Q: What is the target?

A: It is the mycothiol-dependent maleylpyruvate isomerase metal-binding domain-containing protein from Actinomycetota, possibly just one domain of it.

Q: And the site?

A: A surface of helices and loops mixing aromatic, aliphatic and polar side chains. All structures and outcomes here come from computer prediction, with nothing measured in an assay.

Q: The target sequence is: MTTAAAEHRTVAGGFTDRVLGVAPDGWDAPAPVAGWVARDVVRHLVEWFPGFLKAGSGIDLPHGPSADEDPVAAWTVHSDAVQALLDDPATASRTLTNRHLGELPLDLAIDRFYTSDVFMHTWDLARATGQDEKLDPVRCAALLEGMLPMDEVLRASGQYGPRVEVADDADVQTRLLAFIGRTP

The starting nanobody is: DVQLVESGGGLVQPGGSLRLSCAYSGSGFLLIYVDWYRQAPGKERELVAGILLNFLLSADSTNYADSVKGRFTISRDSAKNTVYLQMNSLKPEDTAVYYCNAFVFGRYGFGSYWGQGTQVTVSS

Backbone model:
Amino acid sequence: MTTAAAEHRTVAGGFTDRVLGVAPDGWDAPAPVAGWVARDVVRHLVEWFPGFLKAGSGIDLPHGPSADEDPVAAWTVHSDAVQALLDDPATASRTLTNRHLGELPLDLAIDRFYTSDVFMHTWDLARATGQDEKLDPVRCAALLEGMLPMDEVLRASGQYGPRVEVADDADVQTRLLAFIGRTP
Amino acid sequence: DVQLVESGGGLVQPGGSLRLSCAYSGSGFLLIYVDWYRQAPGKERELVAGILLNFLLSADSTNYADSVKGRFTISRDSAKNTVYLQMNSLKPEDTAVYYCNAFVFGRYGFGSYWGQGTQVTVSS
């Protein structure tokens, strides 16, 4: 089991706890992403990644039910498949090859692009559904540091909206959330 | 929401040309790259051309499948939020539904999004 597999288990487990904790009528609650409700957080996480993975590695993930119909089952089927992939010893020798992003060990690619997405969206689901919003501050710090080079690209692009301002002494979770356009 | 809409497909004779457009919309995201894929009936979806958007350097980076190199050109117009695929010297084997795919980073985190596709038919 790689460090990426262990890290993903922890991060996805935290998201799963929030998925299982949503009240039956809580899936339509507004989320911190404009235009989203809580089920859209799950829909996003299960819909974008399978194609990205297939294109770069040839691996087909199983499709669960629609997140619009059954967000719990949609997440569970998808999350179990991603974790099983990471836990498979053969994954240590696989790569994700992207014509733009280069060649990466598959487990590191999942950690960089997918596990981090699950981590950040854990806050979105928790906020939408009134659950514990606390994220691991060590992971928050690591993500924020890795994203700092993108700040210049975001400003230069003209496509990213205004920064969310934070107090100079804000904790690392608040800084990460503001960096990704949330109001903590 | 990131939304992608393809247009510009149609029926064309061999040797003809078409320009496909992939219009992207939404707010709060950075477009990292756009790929064009195609899928002929009964075949797997295949990469045709890609463009890596580089807002800090002087030029975008482009790449092409061998089967279209020299005939197809990918480009962008950031003012119109559109990526183009200029297809020249079209052949019957270019007949397919063409899809754009965008990889983004923004307030949704990382994400990969697909358009609905546009049909290109090159009559033999």

How are residues numbered?

A: Sequentially along each chain, without an antibody numbering scheme. Changed residues are the binder's, and those they touch are the target's. Each candidate is built on the running best and compared with it.

Q: What does Leu30Ile/Phe110Leu do?

A: Leu30 in CDR1 rests on Val153 and Leu154. Phe110 in CDR3 lies against Trp48 and Phe113, its backbone hydrogen-bonding to Trp48 and Asp117. Predicted affinity falls sharply. No reliable pose emerges; losing the aromatic ring may matter, but either change could be responsible.

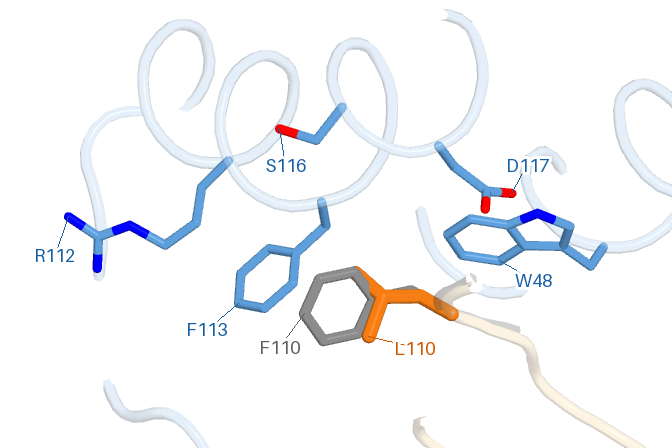
Phe110Leu near target Trp48, Phe113 and Asp117, with the old side chain gray, the new one orange and target residues blue. Here and below, any dashes link polar atoms that lie close in one sampled model; the text goes by what most predictions agree on, which may be fewer bonds.

Q: And Ile51Phe/Gly111Thr?

A: Ile51 in CDR2 grazes His100, and Gly111 in CDR3 grazes His44 and Trp48. The candidate underperforms badly in silico. Its placement is uncertain, perhaps because one or both larger residues lack room.

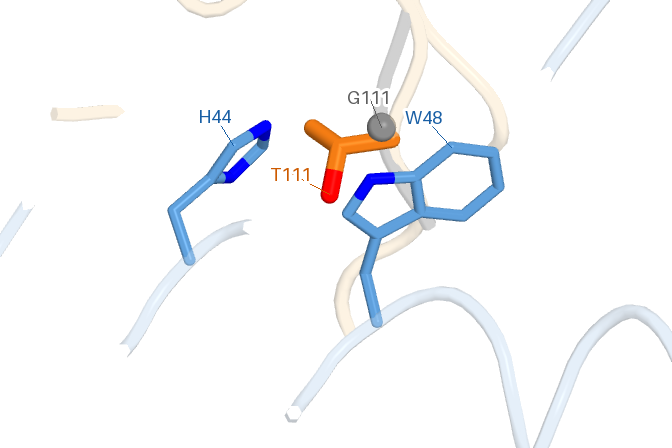
Gly111Thr beside target His44 and Trp48.

Q: What about Tyr33Phe/Tyr108Arg?

A: Tyr33 in CDR1 contacts Asn98, His100 and Leu101, hydrogen-bonding to Asn98. Tyr108 in CDR3 covers Val33 and Trp36, with backbone bonds to His44 and His121. Computed binding goes up, making this the running best. Phe33 keeps the packing without the hydrogen bond, while Arg108 retains tyrosine's contacts and bonds to Ala34's backbone. That bond may help, though neither change is isolated.

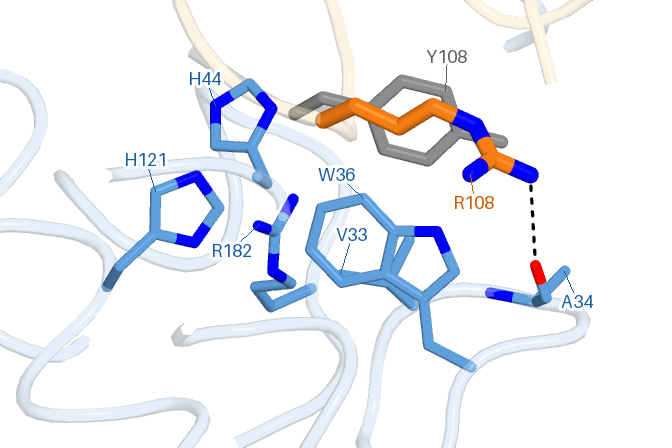
Tyr108Arg among target Val33, Ala34, Trp36, His44 and His121.

Q: How does Phe103Leu/Phe110Tyr fare?

A: Phe103 in CDR3 nestles against Trp48, Phe52 and Phe113, and Phe110 shares Trp48 and Phe113. This is expected to be a much weaker binder. Leu103 misses Trp48, Tyr110 keeps the old contacts, and the binder's CDR2 contacts shift. A smaller side chain or an added hydroxyl could each disturb this aromatic cluster.

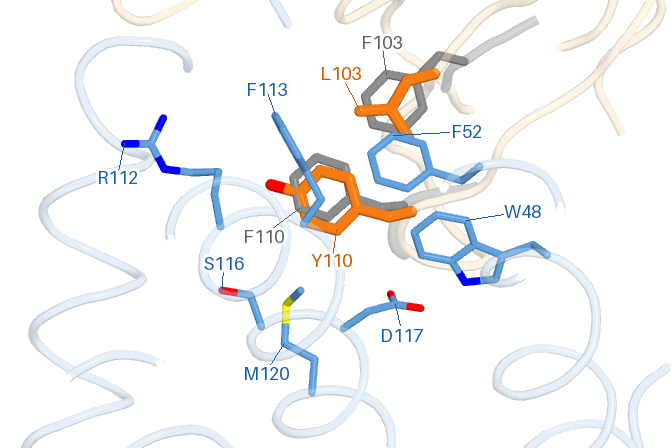
Phe103Leu/Phe110Tyr against target Trp48, Phe52 and Phe113.

Q: What happens with Phe55Tyr?

A: Phe55 in CDR2 sits on Ala156 and Ser157. The change is predicted to boost binding and joins the running best. Tyr55 also reaches Val153, which may explain the gain; its hydroxyl shows no hydrogen bond.

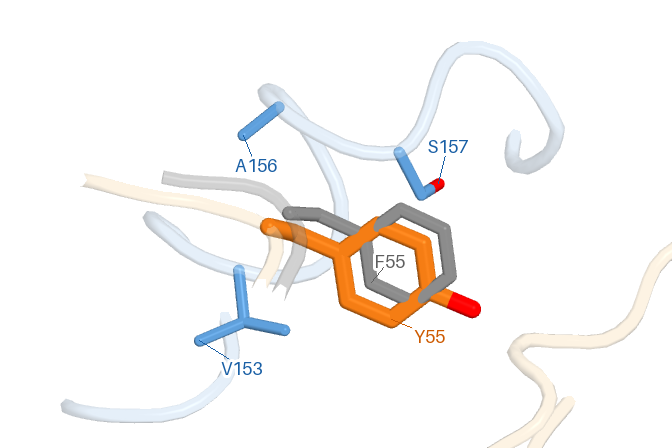
Phe55Tyr beside target Val153, Ala156 and Ser157.

Q: And Arg107Val?

A: Arg107 in CDR3 lies along Tyr160 and Gly181, bonding to Gly181's backbone, while its own backbone bonds to Arg182. Predicted affinity holds about level, so arginine stays. Valine keeps the Tyr160 packing and the Arg182 bond, suggesting the long, charged side chain is dispensable.

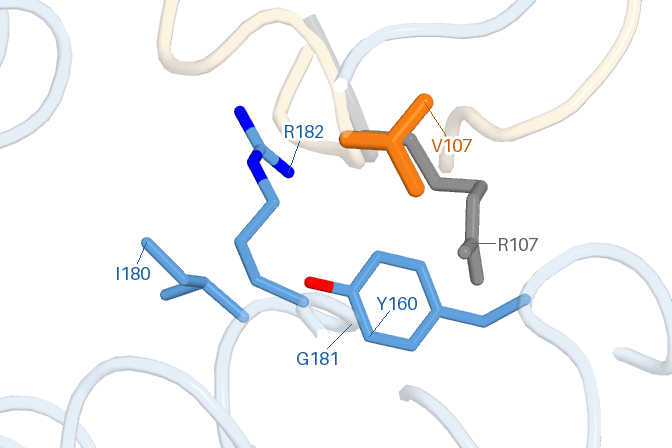
Arg107Val near target Tyr160, Gly181 and Arg182.

Q: What does Arg108Leu do?

A: Arg108 leans on Trp36, its backbone bonded to His44 and His121. Computed binding goes down. Leucine keeps those contacts and touches Val33, while the binder's Phe103 loses Trp48. The position may prefer a long, polar side chain, but the contacts give no clear cause.

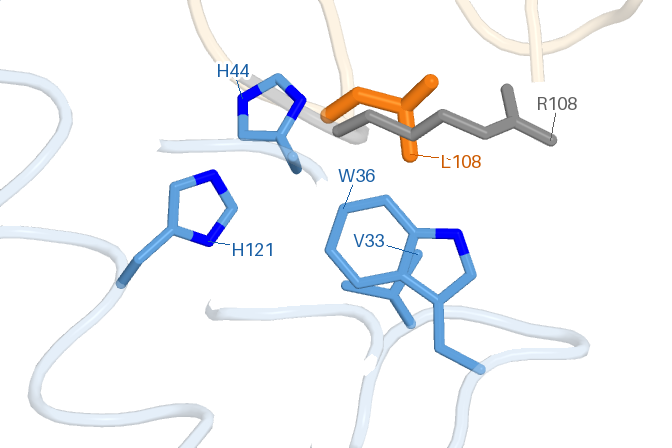
Arg108Leu with target Val33, Trp36, His44 and His121.

Q: What about Gly28Val/Phe110Tyr?

A: Gly28 in CDR1 skims Gln159 and Tyr160, and Phe110 still lies against Trp48 and Phe113. Predicted affinity falls steeply. Val28 presses on Gln159 and Tyr160, and Tyr110 preserves the ring's contacts. Both candidates carrying Tyr110 fare poorly, casting suspicion on its hydroxyl, but each includes another change.

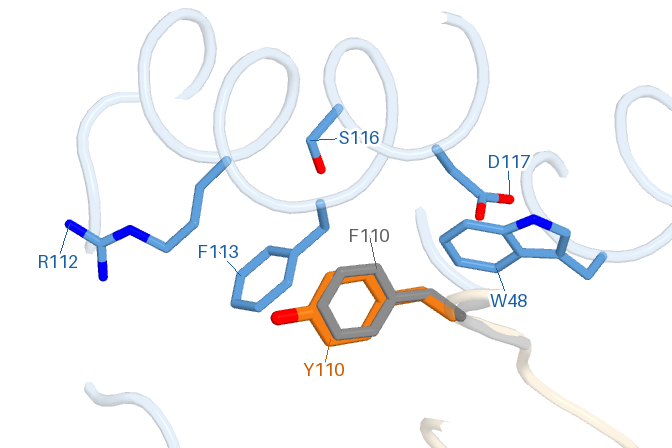
Phe110Tyr near target Trp48, Phe113 and Asp117.

Q: How does Leu52Ile compare?

A: Leu52 in CDR2 rests on His100. The candidate underperforms in silico. Isoleucine still meets His100, but the binder's Phe103 loses Trp48 and its Arg107 loses packing on Gly181. Branching nearer the backbone may nudge the pose.

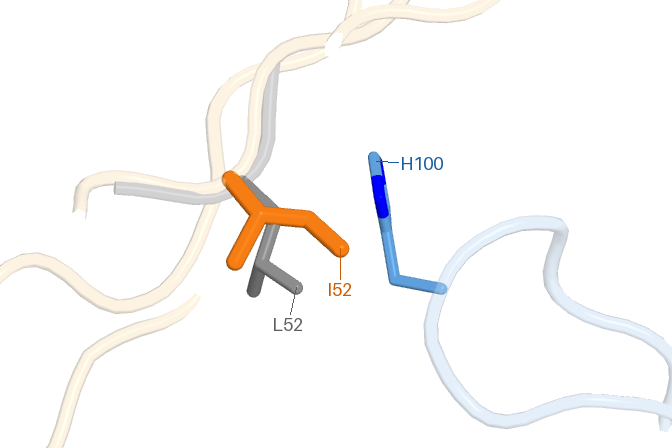
Leu52Ile against target His100.

Q: And Gly50Ala?

A: Gly50 in CDR2 only brushes His100. The change is predicted to diminish binding greatly. Alanine just reaches Arg99 and His100. Contacts explain little here, though even a methyl could crowd this target loop.

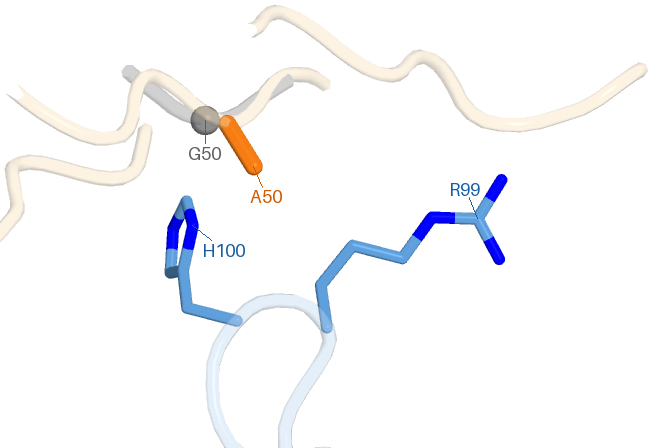
Gly50Ala beside target Arg99 and His100.

Q: What happens with Asp35Phe/Ser112Gly?

A: Asp35 in CDR1 hydrogen-bonds to His100, and Ser112 in CDR3 touches Trp48 and Phe52. Computed binding drops a long way. Phe35 trades the bond for packing on Asn98 and His100, while Gly112 hardly reaches Trp48. Either lost interaction might account for it.

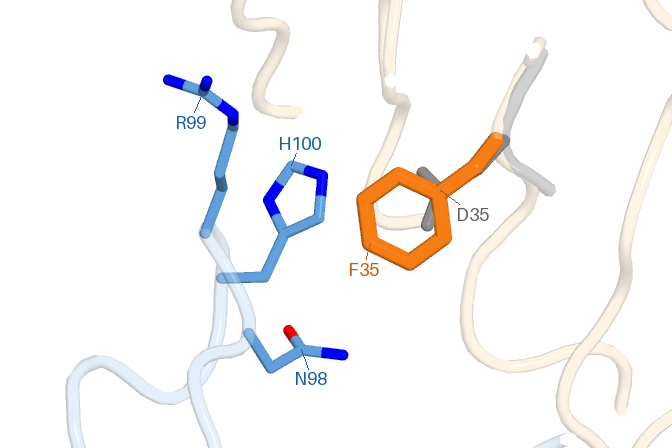
Asp35Phe near target Asn98, Arg99 and His100.

Q: What does Tyr55Pro do?

A: Tyr55 spans Val153, Ala156 and Ser157. The candidate performs about equally in silico, and tyrosine stays. Proline touches only Val153. Since tyrosine's gain also comes with reaching Val153, that contact may matter more than an aromatic ring.

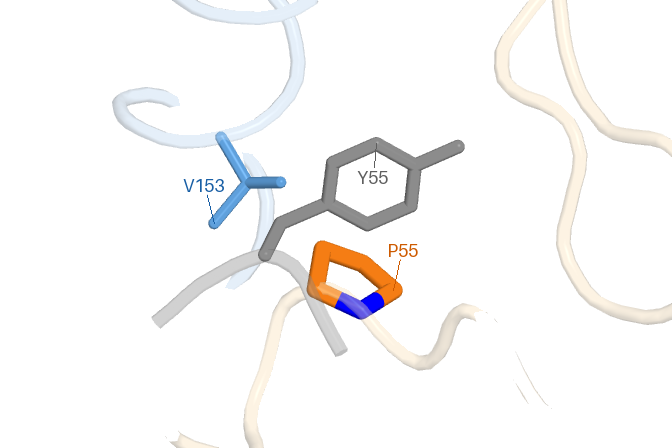
Tyr55Pro by target Val153, with the old binder laid onto the new pose.

Q: And Phe110Trp?

A: Phe110 meets Trp48 and Phe113, with backbone bonds to His44, Trp48 and Asp117. Predicted affinity rises, and this becomes the running best. Tryptophan keeps all of that and adds packing on Asp117, although the binder's Phe103 loses Trp48. The broader ring probably fills the space better, without tyrosine's hydroxyl.

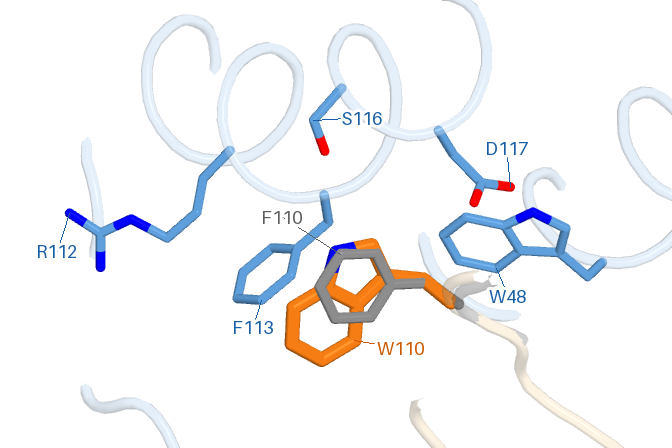
Phe110Trp among target Trp48, Phe113 and Asp117.

Q: What about Val34Leu?

A: Val34 in CDR1 scarcely meets His100. Computed binding is essentially unchanged, so valine stays. Leucine makes no consistent target contact, suggesting this side chain contributes little directly.

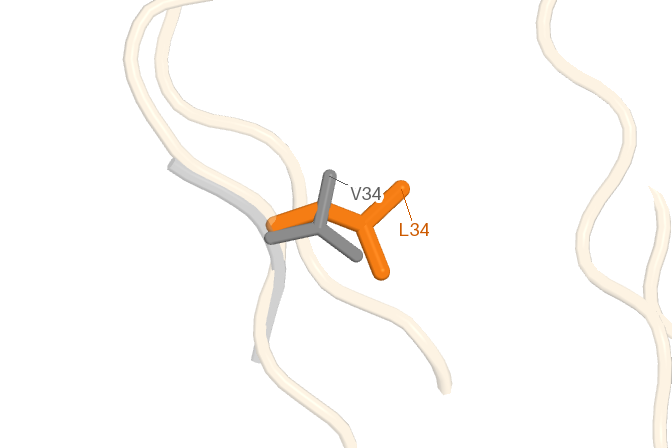
Val34Leu, with no target residue close enough to draw.

Q: How does Tyr55Trp/Tyr113Leu fare?

A: Tyr55 now rests on Val153 and Ser157, and the binder's Tyr113 in CDR3 grazes His44. A far weaker binder is expected. Trp55 merely brushes Met150, Leu113 has no lasting contact, and the binder's Leu56 also leaves Val153. Tryptophan may be too bulky here, though the second change could contribute.

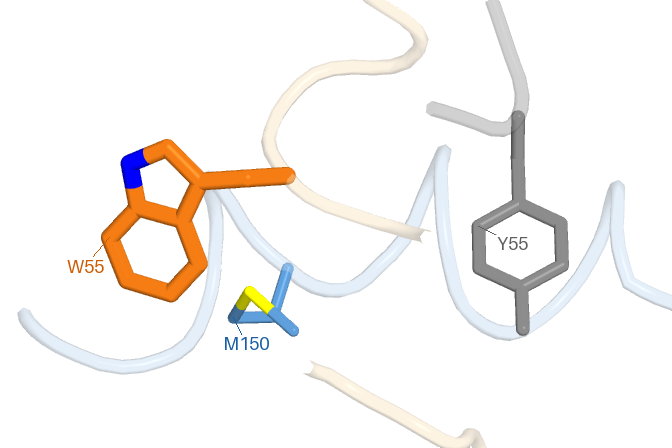
Tyr55Trp near target Met150, with the old binder laid onto the new pose.

Q: And Gly106Asp?

A: Gly106 in CDR3 lightly touches Tyr160. Predicted affinity falls markedly. Aspartate gains no firmer contact, and the binder's Trp110 loses its packing on Asp117. The loop may need glycine's flexibility, or may tolerate an unpaired charge poorly.

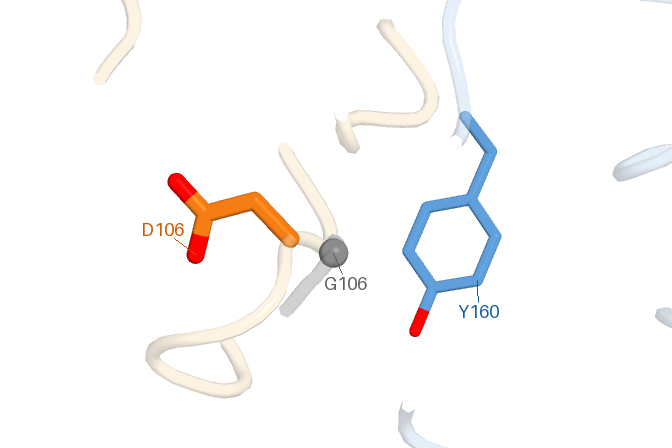
Gly106Asp beside target Tyr160.

Q: What does Phe103Tyr do?

A: Phe103 sits against Phe52 and Phe113. The change is predicted to diminish binding severely. Tyrosine keeps both contacts, so the likely cost is a hydroxyl left without a partner in nonpolar surroundings.

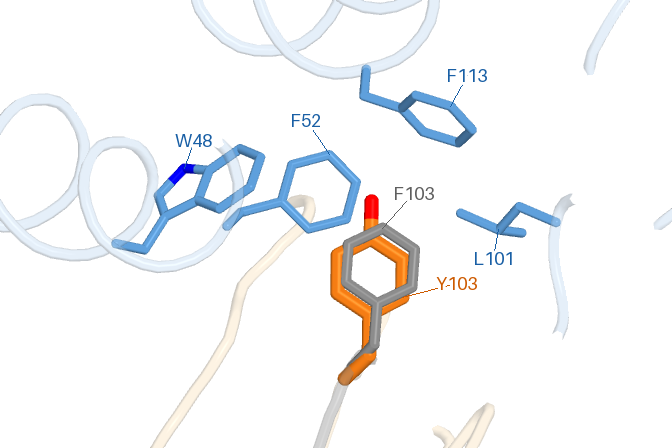
Phe103Tyr among target Trp48, Phe52, Leu101 and Phe113.

Q: What about Phe33Thr/Phe105Leu?

A: Phe33 covers Asn98, His100 and Leu101, and Phe105 in CDR3 covers Met147 and Met150. The candidate underperforms heavily in silico. Thr33 keeps only His100, and Leu105 only Met150. Lost packing is the probable cause, though the shares cannot be separated.

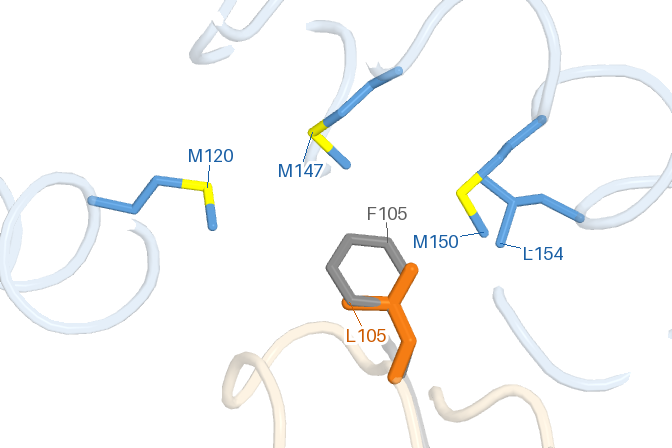
Phe105Leu near target Met147 and Met150.

Q: Which design is best overall?

A: The one carrying Tyr33Phe/Phe55Tyr/Tyr108Arg/Phe110Trp. It has a confidently predicted interface and is expected to be a much stronger binder than the start.

Its sequence is: DVQLVESGGGLVQPGGSLRLSCAYSGSGFLLIFVDWYRQAPGKERELVAGILLNYLLSADSTNYADSVKGRFTISRDSAKNTVYLQMNSLKPEDTAVYYCNAFVFGRRGWGSYWGQGTQVTVSS

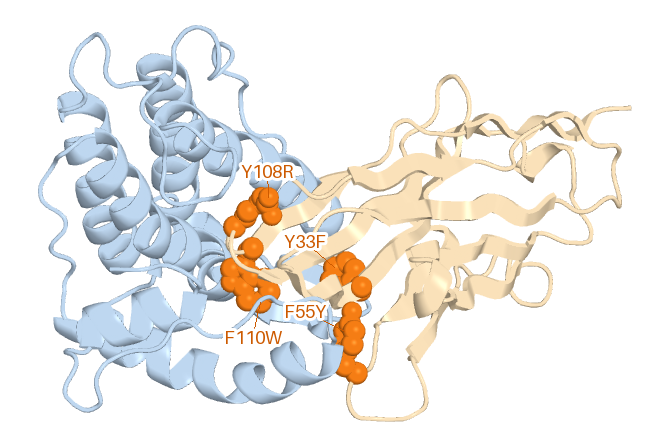
The final complex, with the target pale blue, the binder pale orange and side chains that differ from the start as orange spheres.

Q: So what does this target want from a binder?

A: The predictions favor aromatic side chains from CDR3 on its hydrophobic patches: Trp110 against target Trp48 and Phe113, Phe103 against Phe52 and Phe113, and probably Phe105 on Met147 and Met150. Backbone bonds from binder positions 107, 108 and 110 appear to anchor that loop, with arginine preferred to leucine at 108.

Around target His100, they favor the binder's Leu52 and tiny Gly50, and probably the ring of Phe33 and the hydrogen bond from Asp35. Binder position 55 does best reaching target Val153, with either tyrosine or proline. Positions 34 and 107 tolerate the substitutions tried.

The predictions argue against a hydroxyl at binder position 103, alanine at 50 and aspartate at 106. Less certainly, because the changes come in pairs, they discourage tyrosine at 110, tryptophan at 55, smaller replacements for the interface rings, and added bulk at Gly28 or Gly111.